The target is an IrrE N-terminal-like domain-containing protein from Lactococcus: MHYREIINETGIEVLWMPSEYFERGTYLPICSEFPNGAVAIRLNQTEDEIEFTFLHECGHILDGRILRKLTPPQLHIVNEGKANQFLIHNKVSEWVESHEGLQEYCTAERLCKYLSLNYNEYGGYAEREILNYINH

The starting binder is a 73-residue miniprotein: MSLFERLRKDMAEKGYSKKDQKQVVYIVELLDEGKIDAEELLKFAEEFKENGNTNIGEALRKYGEAVLEELKQ

The site on the target combines strand residues, including Glu13 to Met17, Leu28 and Ala40, with loops carrying Pro18 to Glu23, Glu33, Phe34, Leu43 and Asn44. The binder faces it with helices 2 and 3. Structures and binding outcomes here are all predictions, with no measurements behind them.

Each design mutates the template, the best binder so far, and is compared with it. Mutated residues are always the binder's, and the partners they touch are the target's.

Q: What's the likely effect of R8K+Q23N+L30A? The binder's Gln23 lies against the target's Trp16 and hydrogen-bonds to its backbone, Leu30 grazes Tyr21, and Arg8 has no steady partner.

A: Likely a loss in binding. No reliable pose emerges, so the blame can't be assigned.

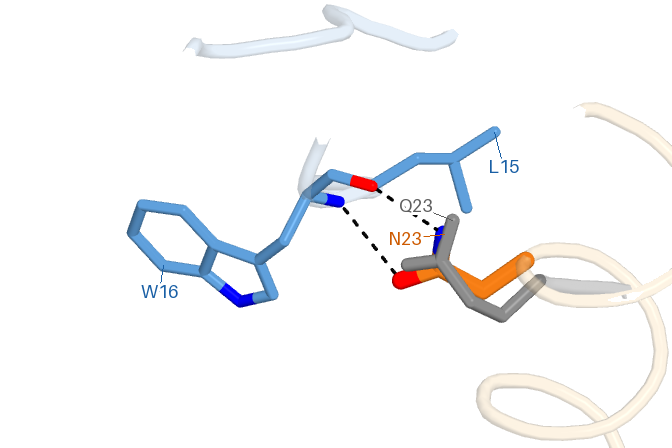
Q23N beside the target's Leu15 and Trp16, with the old side chain gray, the new one orange and target residues blue. In every panel, a dashed line is a polar contact in that particular model; the discussion ignores those that don't recur across predictions.

Q: How would binding shift with L30V+E47L+F48N? Glu47 in helix 3 hydrogen-bonds to Ser19, while Leu30 and Phe48 only brush Tyr21 and Trp16.

A: It would likely weaken. The model finds no convincing placement. Leucine's side chain can't make glutamate's hydrogen bonds, which may contribute.

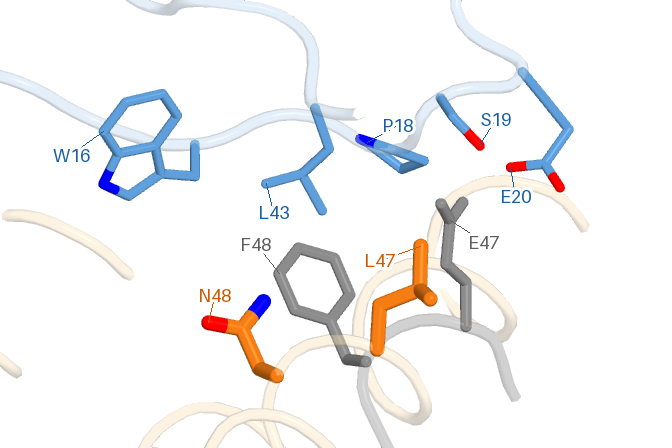
E47L+F48N near the target's Trp16, Pro18 and Ser19.

Q: Does K22Q+F44M strengthen or weaken the complex? Lys22 pairs with Glu13, bonds to Glu33's backbone and touches Phe34; Phe44 rests on Pro18.

A: The prediction is weaker, with an uncertain pose. Losing either a salt bridge or a ring against proline could explain it.

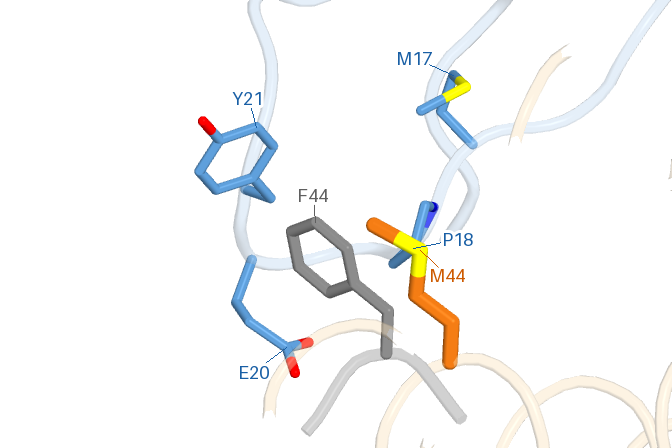
F44M near the target's Pro18 and Tyr21.

Q: Does L30M+K35R+E47K hurt or help? Leu30 and the loop residue Lys35 skim Tyr21, and Glu47 holds Ser19.

A: It is predicted to hurt, and the binder has no clear pose. Lysine can't accept hydrogen bonds as glutamate does, a possible cause.

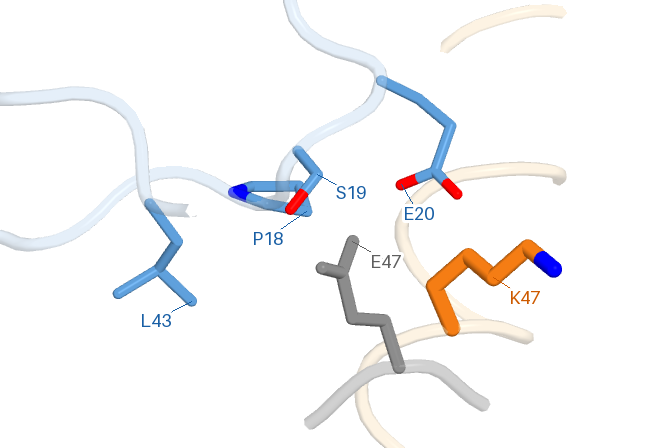
E47K near the target's Ser19 and Glu20.

Q: Would ordering I36R+F44L give me a better binder? Ile36, in a loop, leans on Tyr21, and Phe44 on Pro18.

A: No, a worse one is expected. With no trustworthy pose, we can only suspect that a charge and a smaller side chain suit these nonpolar contacts poorly.

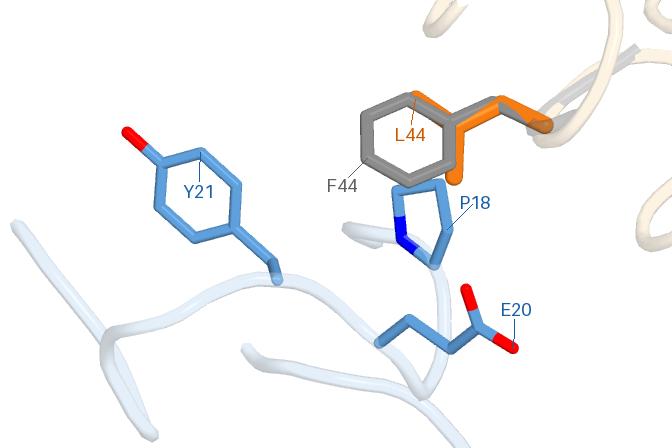
F44L, overlaid on the template's pose, near the target's Pro18 and Tyr21.

Q: What should we expect from Y26A+K35L? Tyr26 in helix 2 covers Leu15, Met17, Leu28 and Ala40, while Lys35 hardly reaches Tyr21.

A: Likely weaker binding, without a settled pose. Alanine is probably too small to cover that hydrophobic patch.

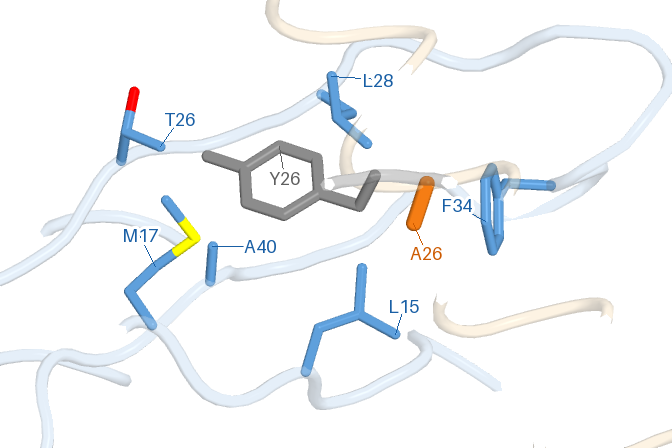
Y26A facing the target's Leu15, Met17, Leu28 and Ala40.

Q: How would binding shift with K19V+L30Q? Both sit in helix 2, Lys19 just reaching Val14 and Leu30 just reaching Tyr21.

A: It would probably weaken. No dependable pose appears, and such faint original contacts don't explain the loss.

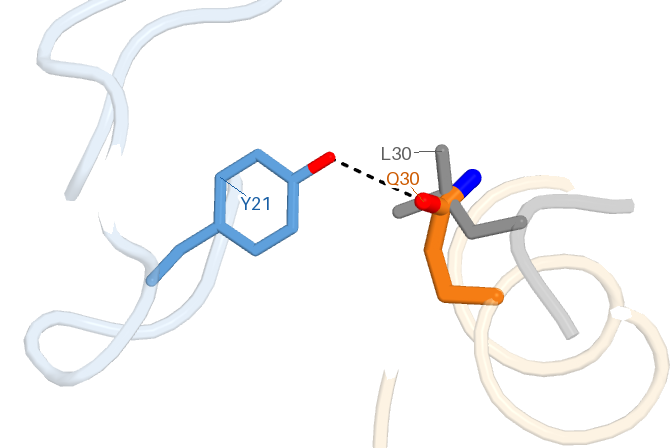
L30Q near the target's Tyr21.

Q: Does Y26D+F48M strengthen or weaken the complex? Tyr26 fills the patch around Leu15 and Leu28, and Phe48 grazes Trp16.

A: It weakens the modelled complex, leaving the pose unresolved. Burying aspartate's charge among nonpolar residues is probably costly.

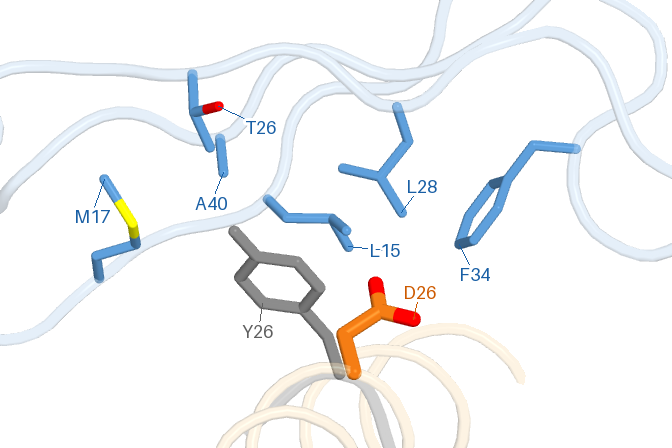
Y26D, overlaid on the template's pose, facing the target's Leu15, Met17 and Leu28.

Q: Does Q23N+G34K+N53L hurt or help? Gln23 bonds to Trp16's backbone, while Gly34 at the end of helix 2 and Asn53 in a loop have no steady partners.

A: It helps greatly in the prediction, and this becomes the template. Asn23 keeps the backbone bond and touches Leu15, Lys34 lies on Phe22, and Leu53 meets Trp16. The binder's Ile27 also gains Pro18, while Leu30 and Leu31 reach Phe22. Covering the two aromatic rings plausibly drives the gain. Q23N also appeared in a losing design, so its own contribution is unclear.

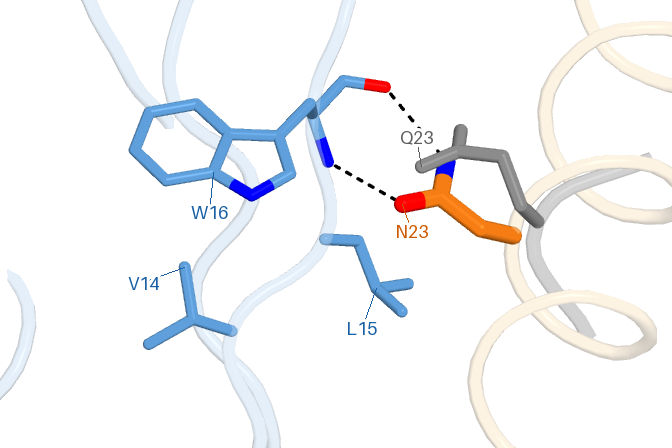
Q23N beside the target's Val14, Leu15 and Trp16.

Q: Would ordering Y26F+L30A give me a better binder? Tyr26 occupies the hydrophobic patch, and Leu30 now touches Phe22.

A: Yes, a better one is predicted, and it becomes the template. Phe26 keeps all four partners, Ala30 still meets Phe22, and the binder's Lys34 gains a bond to Tyr21's backbone. The patch may prefer a ring without a hydroxyl. L30A was part of an earlier loss, so context seems to matter.

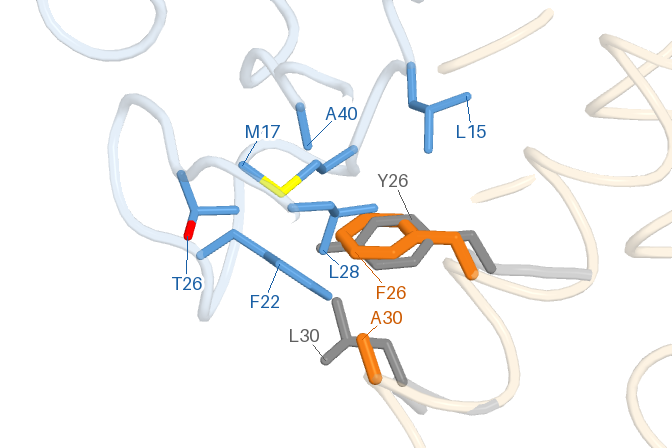
Y26F+L30A against the target's Leu15, Met17, Phe22 and Leu28.

Q: What's the likely effect of K43I+F44A+E47D in helix 3? Lys43 pairs with Glu20, Phe44 covers Pro18 and Tyr21, and Glu47 bonds to Ser19 and Asn44 while touching Leu43.

A: Likely a large loss in binding. Ile43 touches Glu20 without a salt bridge, and Ala44 loses Tyr21. Asp47 keeps the hydrogen bonds but sits near Glu20's like charge. Helix 2 also loses contacts with Tyr21 and Phe22. Repulsion and thinner packing probably add up.

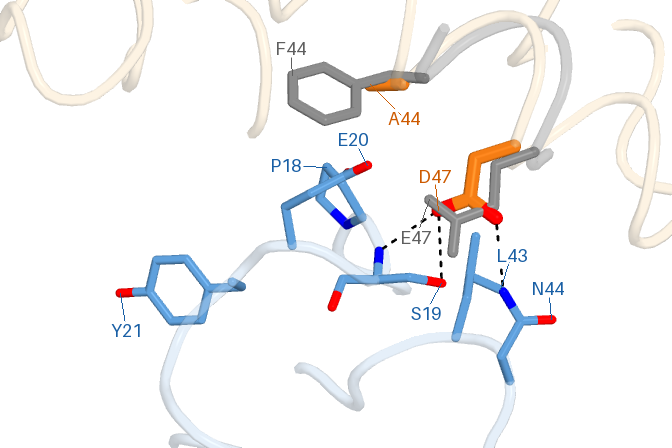
E47D+F44A near the target's Pro18, Ser19, Glu20 and Tyr21.

Q: How would binding shift with E40Q+L41F? The binder's Glu40 rests on Tyr21, close to the equally negative Glu20; Leu41 has no steady partner.

A: It would likely weaken. Gln40 removes the repulsion but loses Tyr21, and Phe41 finds no partner. The binder's Ile27 and Lys35 gain contacts, but Ala30 and Leu31 leave Phe22 and Lys34 loses its backbone bond. The lost contacts may outweigh the charge relief.

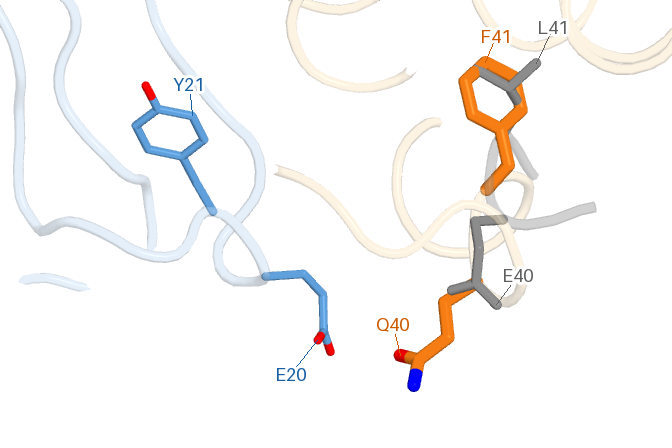
E40Q+L41F near the target's Glu20 and Tyr21.

Q: Does K22Y+L31W+K34L strengthen or weaken the complex? Lys22 holds Glu13 and Glu33, Leu31 touches Phe22, and Lys34 engages Tyr21 and Phe22.

A: It is predicted to weaken it sharply. The pose shifts, with Tyr22 lying against Leu15, Glu33 and Phe34 but making neither of lysine's polar bonds. Trp31 and Leu34 make no steady contact, and the binder's Ala30, Ile36 and Glu40 lose their hold on Tyr21 or Phe22. Hydrophobic bulk seems a poor substitute for well-placed lysines.

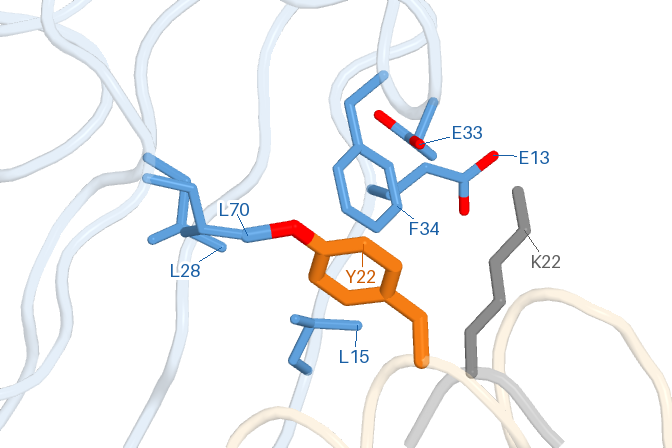
K22Y near the target's Glu13, Leu15, Glu33 and Phe34.

Q: Does K19N+N23I hurt or help? Lys19 brushes Val14, while Asn23 touches Leu15 and bonds to Trp16's backbone.

A: It is expected to hurt badly, and no credible pose remains. Isoleucine's side chain can't hydrogen-bond to the target's strand, a plausible cause.

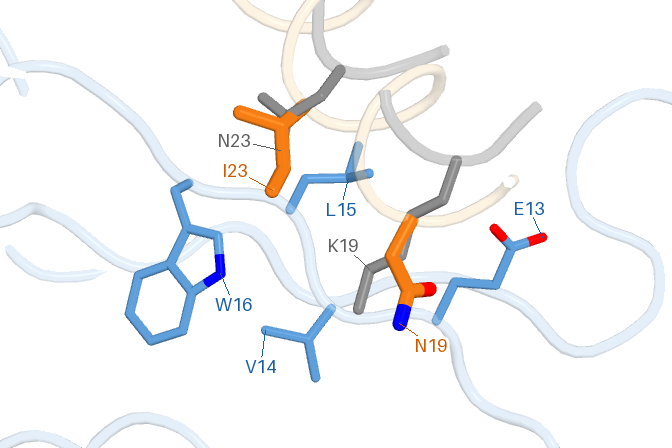
N23I+K19N, overlaid on the template's pose, along the target's Glu13 to Trp16.

Q: Would ordering I27Y+N51S give me a better binder? Ile27 sits on Pro18, and Asn51 in helix 3 touches Leu43 and bonds to Asn44.

A: No, a much worse one by prediction, with no firm pose. Tyrosine may crowd Pro18, or serine may fall short of Asn44.

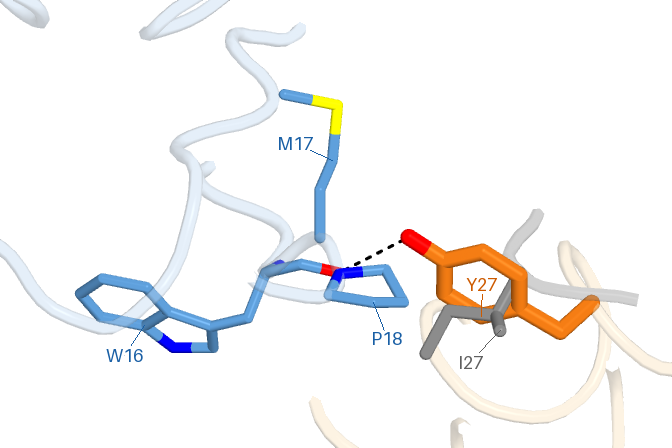
I27Y near the target's Trp16, Met17 and Pro18.

Q: What's the likely effect of K22Q+E47D? Lys22 grips Glu13 and Glu33, and Glu47 spans Ser19, Leu43 and Asn44.

A: Likely a large drop in binding. Gln22 keeps only Phe34 and Asp47 only Ser19, while helix 2 loses contacts with Tyr21 and Phe22. Charge at 22 and reach at 47 may both matter.

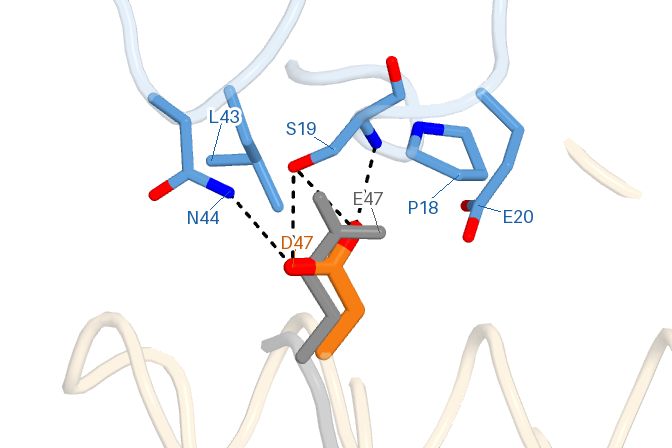
E47D near the target's Ser19, Leu43 and Asn44.

Q: How would binding shift with R8V+K19N? In this template Arg8, in helix 1, forms a salt bridge with Glu33, and Lys19 barely reaches Val14.

A: It would probably strengthen, and this becomes the template. Val8 gives up the bridge, but Asn19 bonds to Glu13 and Val14's backbone. The binder's Lys34 pairs with Glu23, and Ile36 and Phe44 reach Phe22 as Leu31 leaves it. A short amide seems to suit this strand, which points to N23I as the problem in the earlier K19N design.

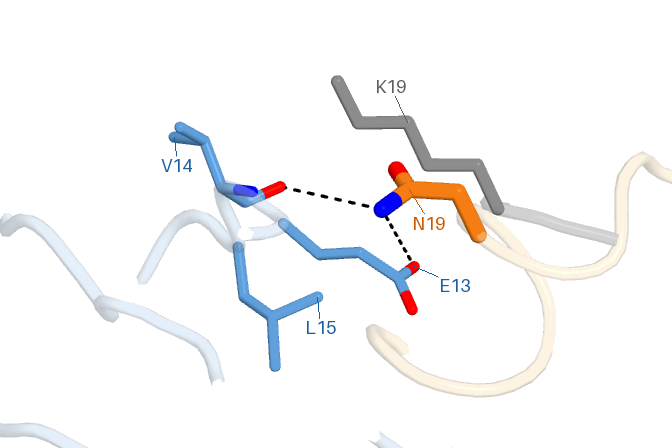
K19N beside the target's Glu13, Val14 and Leu15.

Q: Does N19Q+N23M+F44M strengthen or weaken the complex? Asn19 and Asn23 bond along the strand, and Phe44 covers Pro18, Tyr21 and Phe22.

A: It weakens the predicted complex severely, leaving no reliable pose. Glutamine may be too long, and methionine supplies neither an amide nor a ring.

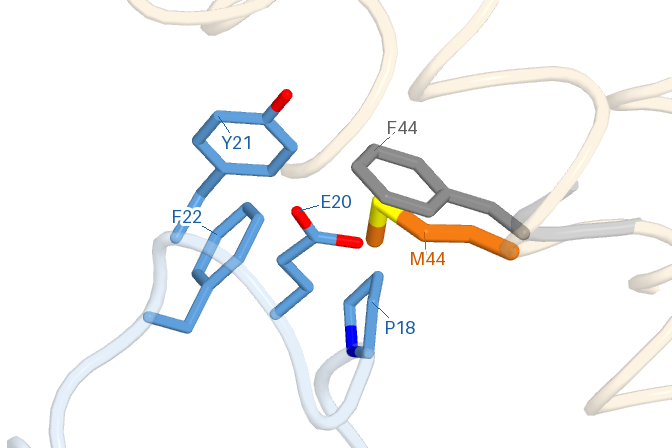
F44M, overlaid on the template's pose, near the target's Pro18, Tyr21 and Phe22.

The best design overall carries R8V+K19N+Q23N+Y26F+L30A+G34K+N53L. It has a confidently modelled interface and is predicted to bind far better than the start: MSLFERLVKDMAEKGYSKNDQKNVVFIVEALDEKKIDAEELLKFAEEFKENGLTNIGEALRKYGEAVLEELKQ

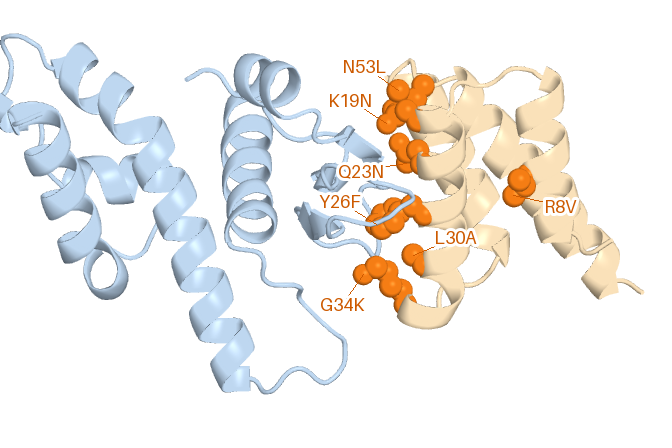
The final complex, with the target pale blue, the binder pale orange and the mutated side chains as orange spheres.

So what does this target want? Every design changed several residues, so single-position preferences are inferences. Along the target's strand, the predictions favor short amides at binder positions 19 and 23 for backbone hydrogen bonds, Lys22 against Glu13, and Phe26 on the patch of Leu15, Met17, Leu28 and Ala40.

They also favor nonpolar cover for Trp16, Pro18, Tyr21 and Phe22, supplied by the binder's Ile27, Ala30, Ile36, Phe44, Phe48 and Leu53. Lys34 lies on Phe22 and pairs with Glu23, while Glu47 and Asn51 provide hydrogen bonds in the region of Ser19 and Asn44.

The predictions argue against removing the charge at 22, putting nonpolar residues at 23, giving up the rings at 26 or 44, and shortening or replacing Glu47. Even Glu40, despite its like-charged neighbor, seems worth keeping for its contact with the target's Tyr21.